# Interface edits in an antibody Fv directed at an MmcQ-like protein

The target was an MmcQ-like protein from Lactiplantibacillus.

Target sequence: MTEKELIQLVLDQTDGELSFPFNRPGQKSTVIFSVIKHRSNHKIIAMVYTQKGQVLIDVKLTPAQNDELRLSAGVEPGYHMNNRYWTTIKVNDTVVSHTELTNIILESARLTR

Starting Fv, numbered sequentially along each chain: VH: EVQLVQSGAEVKKPGASVKVSCKASGYDSTNGAVYWVRQAPGQGLEWIGEISRLLGRTNFNEKFKSRATLTVDTSTSTAYLELSSLRSEDTAVYYCARMTLRMYWGQGTLVTVSS VL: DIQMTQSPSSLSASVGDRVTITCKASQNIGRHLAWFQQKPGKAPKGLIYSAKKLFSGVPSRFSGSGSGTDFTLTISSLQPEDFATYYCQQNYRYPYTFGQGTKVEIK

Backbone model:
Amino acid sequence: MTEKELIQLVLDQTDGELSFPFNRPGQKSTVIFSVIKHRSNHKIIAMVYTQKGQVLIDVKLTPAQNDELRLSAGVEPGYHMNNRYWTTIKVNDTVVSHTELTNIILESARLTR
Amino acid sequence: EVQLVQSGAEVKKPGASVKVSCKASGYDSTNGAVYWVRQAPGQGLEWIGEISRLLGRTNFNEKFKSRATLTVDTSTSTAYLELSSLRSEDTAVYYCARMTLRMYWGQGTLVTVSS
Amino acid sequence: DIQMTQSPSSLSASVGDRVTITCKASQNIGRHLAWFQQKPGKAPKGLIYSAKKLFSGVPSRFSGSGSGTDFTLTISSLQPEDFATYYCQQNYRYPYTFGQGTKVEIK
Repeated sequence: MTEKELIQLVLDQTDGELSFPFNRPGQKSTVIFSVIKHRSNHKIIAMVYTQKGQVLIDVKLTPAQNDELRLSAGVEPGYHMNNRYWTTIKVNDTVVSHTELTNIILESARLTR
Repeated sequence: EVQLVQSGAEVKKPGASVKVSCKASGYDSTNGAVYWVRQAPGQGLEWIGEISRLLGRTNFNEKFKSRATLTVDTSTSTAYLELSSLRSEDTAVYYCARMTLRMYWGQGTLVTVSS
Repeated sequence: DIQMTQSPSSLSASVGDRVTITCKASQNIGRHLAWFQQKPGKAPKGLIYSAKKLFSGVPSRFSGSGSGTDFTLTISSLQPEDFATYYCQQNYRYPYTFGQGTKVEIK
């Protein structure tokens, strides 16, 4: 799964819109963060980026959901986000299936409404 | 350390139902996905379905959807597979499994369906 | 449904041999492929997830490669405890289908 395919998956499954709030002029970042927010309330559903050759997605879940999901290989406390609520999934290097990833994206969208 | 312990072997007649239990012991909970696989004698593995209380979803192989029920009792950390309208071709070993950092499988439950 | 086809169906090998098993998916599954080992009368054991990642506790003589439709499990130096049946499984899309298995026998 490429970064572009992952962004499209999030956009297809949610009412999200894409933005790049962390890649503004004058900032020296080597990572481009694709931020998908609800159109209605502008809360972040997911953040998609590539770092060290890994395609990554950050999603918001409850602390209890995060504790359970992080037992899975390739699922870690959120990078760059409050890791009590945010979890990073290494989408090409995880036991999380493509279908389960889709369900996790939908849950993040539900929790951020 | 997590272990999955399944209920004992069963002998059933065609048309009956069977309910196989899968109890998680140790720290690991059943809020994550539990999936079920079967293996007929001398045959390969066949995925039946999965249940995830974390995401509130149950998903089935369409072959079993009309006859299979997956449930979880979180108070006892036990997952269940119920298969109804049994036929002789349902004779198999039934396994529960969890996909975490370590892959966990139950020991298997032999279900024999004979007249 | 995504069909998974393993090759060969069986093979005979000696201790110390390099063993290669292939698995082909009927459609692109990315890296959503796992490998399992099963001995007679035992539950399957996880070897590889995400095509190339070892589960915890799996010996380094096991390796996996591939993406898309073509995948390979390799045992670099076969050991006596490796005589078993090996299955691939896709976890890209329901139902999570298995290959038909490859039996590795001593000879």

All structures and binding effects described here were computed, and none were measured.

## 1. Mutant H:N31H

The H:N31H mutant was predicted to bind about as strongly as the starting Fv, which remained the working design. In CDR-H1, H:Asn31 had rested against Glu68, whereas histidine lay against Leu71, apparently an even exchange. (H: and L: mark the binder's heavy and light chains; target residues have no prefix.)

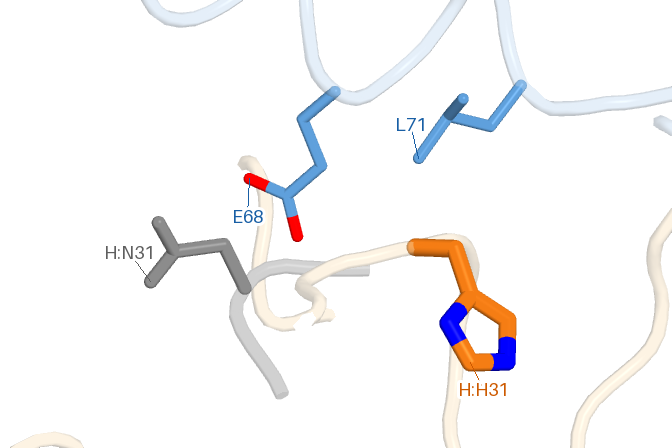
H:N31H near target Glu68 and Leu71, with the old binder overlaid on the new pose (old side chain gray, new orange, target blue). Here and below, any dashes link polar atoms that lie close in one sampled model; the discussion ignores those that don't recur across predictions.

## 2. Mutant H:L55I, L:Y92T

After H:L55I and L:Y92T, modelled binding moved downward, and both were discarded. H:Leu55 had touched Ile104, while L:Tyr92 had packed against His98 and hydrogen-bonded through its backbone to Thr99. The mutant could not be placed reliably, leaving the cause unresolved.

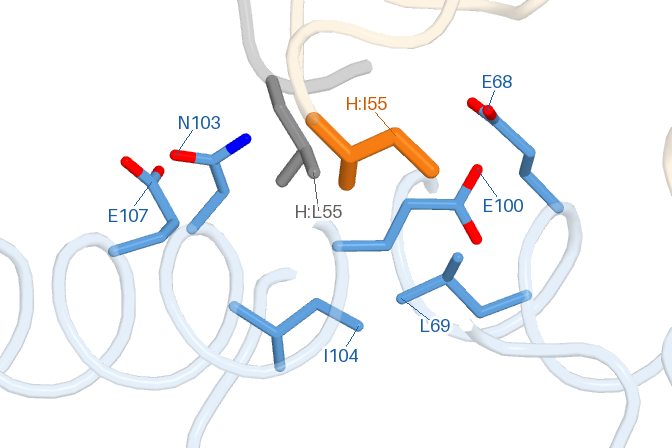
H:L55I with target residues including Asn103, Ile104 and Glu107.

## 3. Mutant H:R57S, H:R98Y

Together, H:R57S and H:R98Y destabilized the predicted complex and were dropped. H:Arg57 had hydrogen-bonded to Asn103, and H:Arg98 had formed a salt bridge with Glu68. Losing either could have mattered, but no dependable structure emerged to show it.

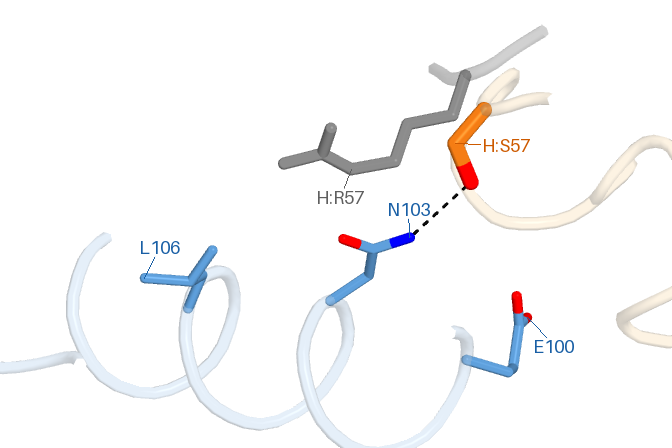
H:R57S beside target Glu100, Asn103 and Leu106.

## 4. Mutant L:Y96H

For this binder, L:Y96H greatly helped predicted binding and entered the working design. In CDR-L3, L:Tyr96 had packed against and hydrogen-bonded to Ser97; histidine made both contacts with Thr99 instead.

The smaller ring may have let the Fv settle differently. H:Leu54 reached Ala64, H:Leu55 reached Glu107, and L:Tyr94 gained a hydrogen bond to Asn103. In exchange, H:Asn31 left Glu68, L:Ser50 left Asp93, and L:Tyr92 lost its backbone bond to Thr99.

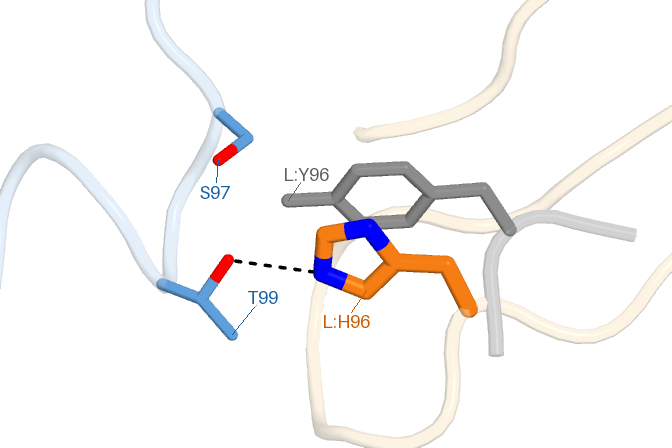
L:Y96H beside target Ser97 and Thr99.

## 5. Mutant L:R93V, L:Y94Q

The binder next received L:R93V and L:Y94Q; predicted binding declined, and neither was kept. L:Arg93 had only grazed Thr99, and valine found no lasting partner. L:Gln94 preserved the tyrosine's packing against Thr99 but lost its hydrogen bond to Asn103. That loss plausibly outweighed a new bond from L:Ser50 to the Thr94 backbone, although neither edit was tested alone.

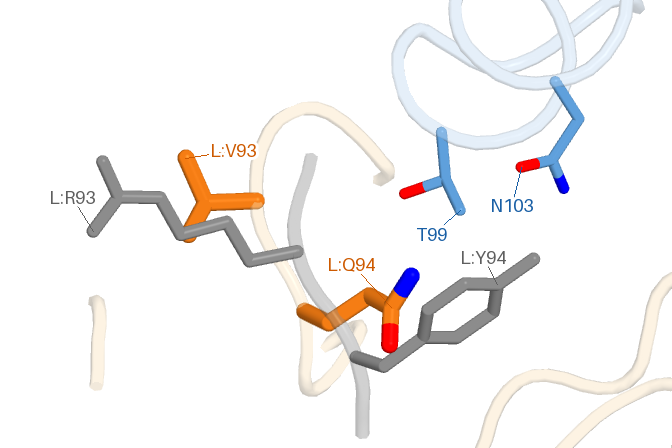
L:R93V and L:Y94Q near target Thr99 and Asn103.

## 6. Mutant L:K53H

Relative to the working design, L:K53H seemed to strongly disfavor complex formation in the model and was rejected. In CDR-L2, L:Lys53 had lain against Asp93 and formed a salt bridge with it. Histidine, shorter and mostly uncharged, held no stable contact, and the binding pose changed, suggesting that the charge pair had helped orient the Fv.

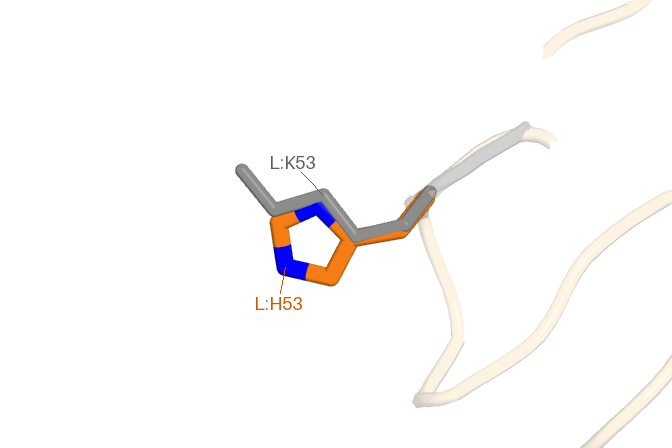
L:K53H, with the old binder overlaid on the new pose.

## 7. Mutant H:R98V, L:Y92R

The mutant carrying H:R98V and L:Y92R was predicted to bind far less strongly and was set aside. It lacked both the arginine that paired with Glu68 and the ring that lay against His98. Its placement was uncertain, and the two losses could not be separated.

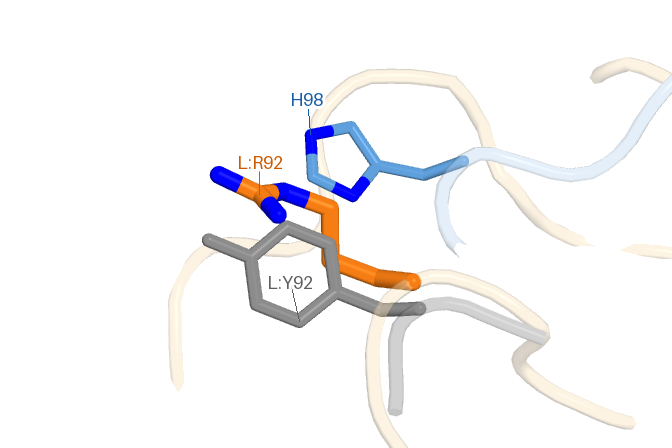
L:Y92R beside target His98.

## 8. Mutant L:H32Y, L:Y92G

With L:H32Y and L:Y92G, modelled binding fell sharply, and the working design stood. L:His32 had touched His98; tyrosine also reached Met1 and Ser97 and hydrogen-bonded to the Val91 backbone. L:Gly92 kept the backbone bond to His98 but had no side chain to pack there. The added contacts may have failed to offset the missing ring, or L:Tyr32 may have carried its own cost.

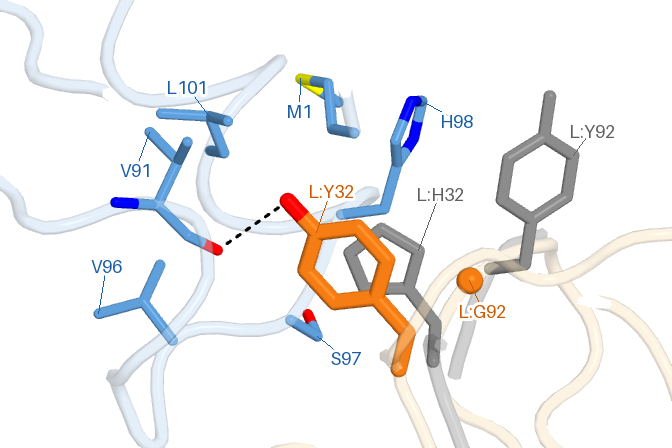
L:H32Y and L:Y92G with target residues including Met1, Val91, Ser97 and His98.

## 9. Mutant H:T100V, L:H96T

The pair H:T100V and L:H96T severely destabilized the predicted complex and was not retained. H:Thr100 had contacted Leu71, and L:His96 had packed against and hydrogen-bonded to Thr99. L:Thr96 was perhaps too short to do likewise, but without a trustworthy pose neither edit could be singled out.

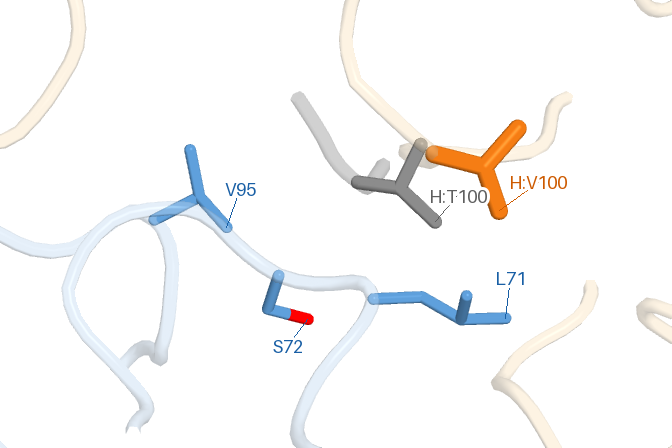
H:T100V near target Leu71, Ser72 and Val95, with the mutant overlaid on the earlier pose.

## 10. Mutant H:A33L, L:R93N

Combining H:A33L with L:R93N helped predicted binding, and both joined the working design. H:Ala33 had made no consistent contact, whereas leucine reached Glu100, whose methylene groups offer some nonpolar surface. L:Asn93 merely brushed His98 and Thr99, much as arginine had brushed Thr99. The new packing was a possible explanation, but the gain belonged to the pair.

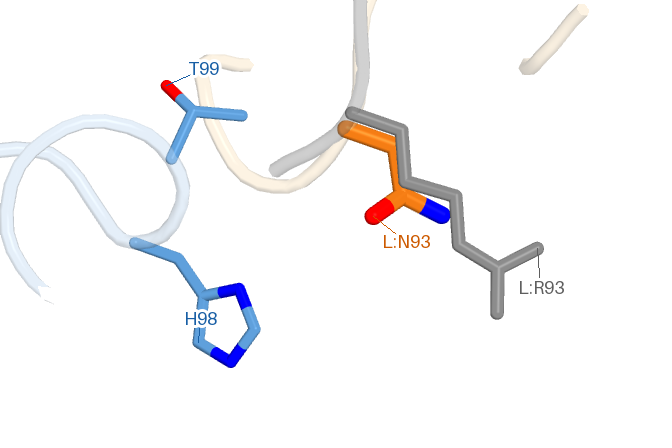
L:R93N beside target His98 and Thr99.

## 11. Mutant L:Y92I

A single edit, L:Y92I, brought a large decline in predicted binding and was discarded. Like tyrosine, isoleucine packed against His98 and kept the backbone hydrogen bond, so the contacts did not explain the result. A flat aromatic ring may have suited the target's imidazole better than a branched aliphatic group.

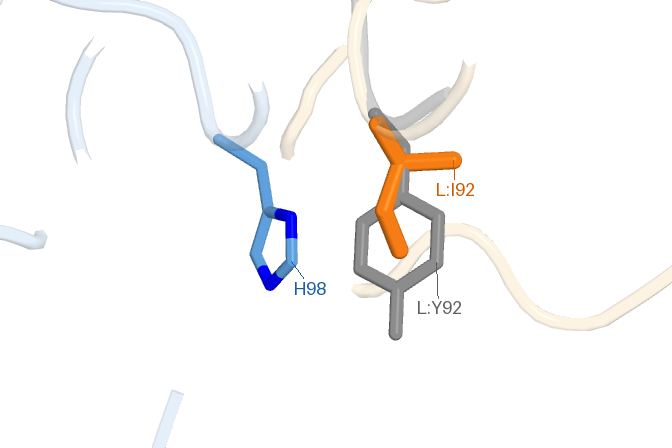
L:Y92I beside target His98.

## 12. Mutant H:L33Y, H:L55T

In the model, H:L33Y with H:L55T appeared to disfavor complex formation heavily, and neither was adopted. H:Tyr33 still touched Glu100 and added a hydrogen bond to Asn103, while H:Thr55 still touched Glu107. Elsewhere, H:Leu101 gained a backbone bond to Leu71, and H:Leu54 lost Ala64. These changes did not readily account for so large a drop.

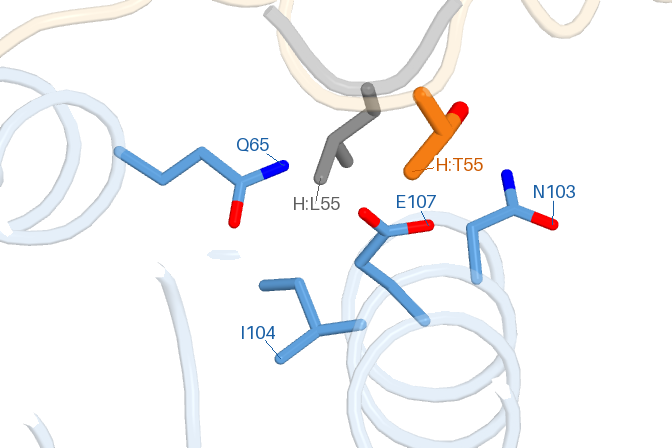
H:L55T near target Gln65, Asn103, Ile104 and Glu107.

## 13. Mutant H:L55F, H:T100L

The mutant with H:L55F and H:T100L was expected to bind about as strongly as the working design, which stayed unchanged. H:Phe55 extended beyond Glu107 to Leu61, Gln65 and Ile104, and H:Leu100 kept the Leu71 contact. L:Arg31 gained a salt bridge to Asp93, but H:Leu33 lost Glu100 and H:Arg57 lost Leu106, so gains and losses may have cancelled.

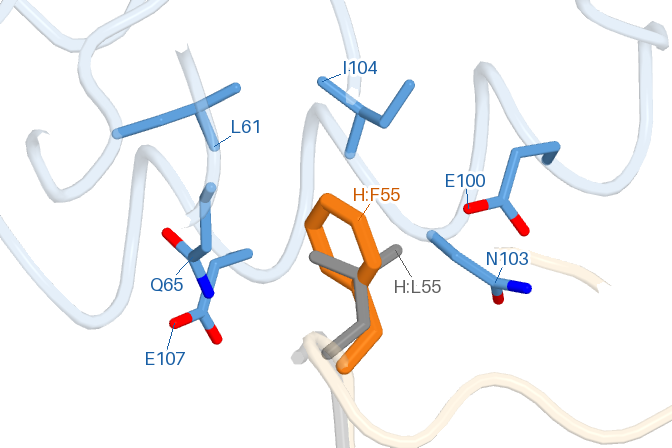
H:L55F with target residues including Leu61, Gln65, Ile104 and Glu107.

## 14. Mutant L:H32F

After L:H32F, computed binding moved upward, and the edit was carried forward. In CDR-L1, phenylalanine kept the histidine's contact with His98 and added Ser97. A slightly larger, nonpolar ring probably covered this surface better. Tyrosine had also reached Ser97 in mutant 8, where its hydroxyl or the accompanying L:Y92G could have masked any benefit.

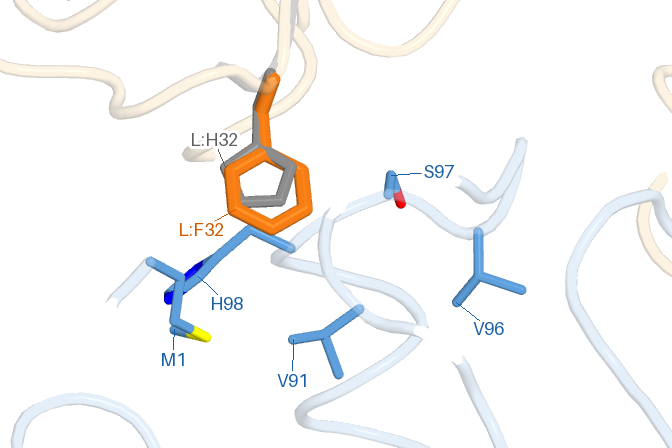
L:H32F with target residues including Ser97 and His98.

## 15. Mutant L:N91Q

The edit L:N91Q left the predicted stability of the complex essentially unchanged and was not kept. Glutamine preserved both the Ser97 packing and the bond to the His98 backbone, although H:Leu33 lost Glu100. Because that bond used the binder's main chain, it presumably tolerated the longer side chain.

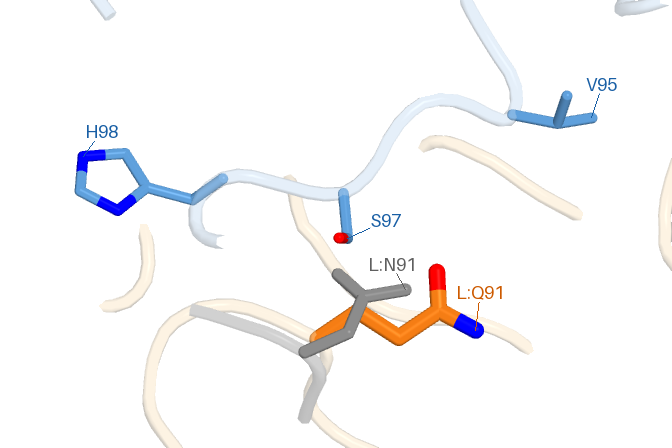
L:N91Q near target Val95, Ser97 and His98.

## 16. Mutant H:L54N, L:F32H

Relative to the working design, H:L54N with L:F32H was predicted to disfavor complex formation, and both were dropped. H:Asn54 added a hydrogen bond to the Gln65 backbone but lost the leucine's contact with Ala64. L:His32 bonded to the His98 backbone but lost Ser97, and L:His96 no longer packed against Thr99. Reversing the earlier L:H32F gain probably contributed, leaving the effect of H:L54N uncertain.

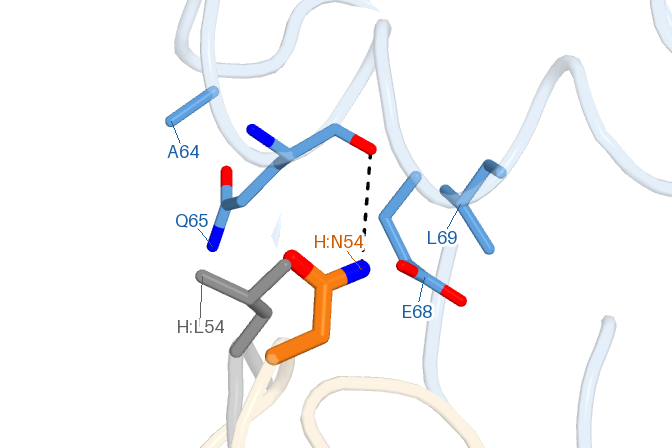
H:L54N near target Ala64, Gln65, Glu68 and Leu69.

## The final design and what the predictions favored

The best design was mutant 14, which carried H:A33L, L:H32F, L:R93N and L:Y96H and was predicted to bind far better than the starting Fv.

Final sequence: VH: EVQLVQSGAEVKKPGASVKVSCKASGYDSTNGLVYWVRQAPGQGLEWIGEISRLLGRTNFNEKFKSRATLTVDTSTSTAYLELSSLRSEDTAVYYCARMTLRMYWGQGTLVTVSS VL: DIQMTQSPSSLSASVGDRVTITCKASQNIGRFLAWFQQKPGKAPKGLIYSAKKLFSGVPSRFSGSGSGTDFTLTISSLQPEDFATYYCQQNYNYPHTFGQGTKVEIK

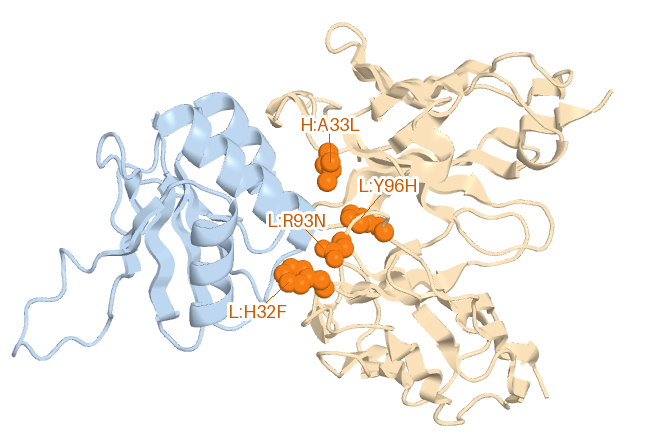
The final complex, with the target pale blue, the binder pale orange and side chains differing from the start as orange spheres.

The clearest preferences lay where the light chain met Asp93 and the helical turn around Ser97, His98 and Thr99. Single edits favored L:His96 as a compact hydrogen-bonding ring at Thr99, L:Phe32 and L:Tyr92 as aromatic partners for His98, and L:Lys53 as a long, positive partner for Asp93.

Paired edits gave weaker support for H:Arg98 opposite Glu68, L:Tyr94 and H:Arg57 at Asn103, and H:Leu33 together with L:Asn93. They were also consistent with keeping nonpolar side chains at H:54 and H:55 against the target's helices.

The predictions argued against removing either salt bridge or replacing L:Tyr92 with a nonaromatic residue. They also discouraged trading packing for extra hydrogen bonds, since several mutants that did so fared worse.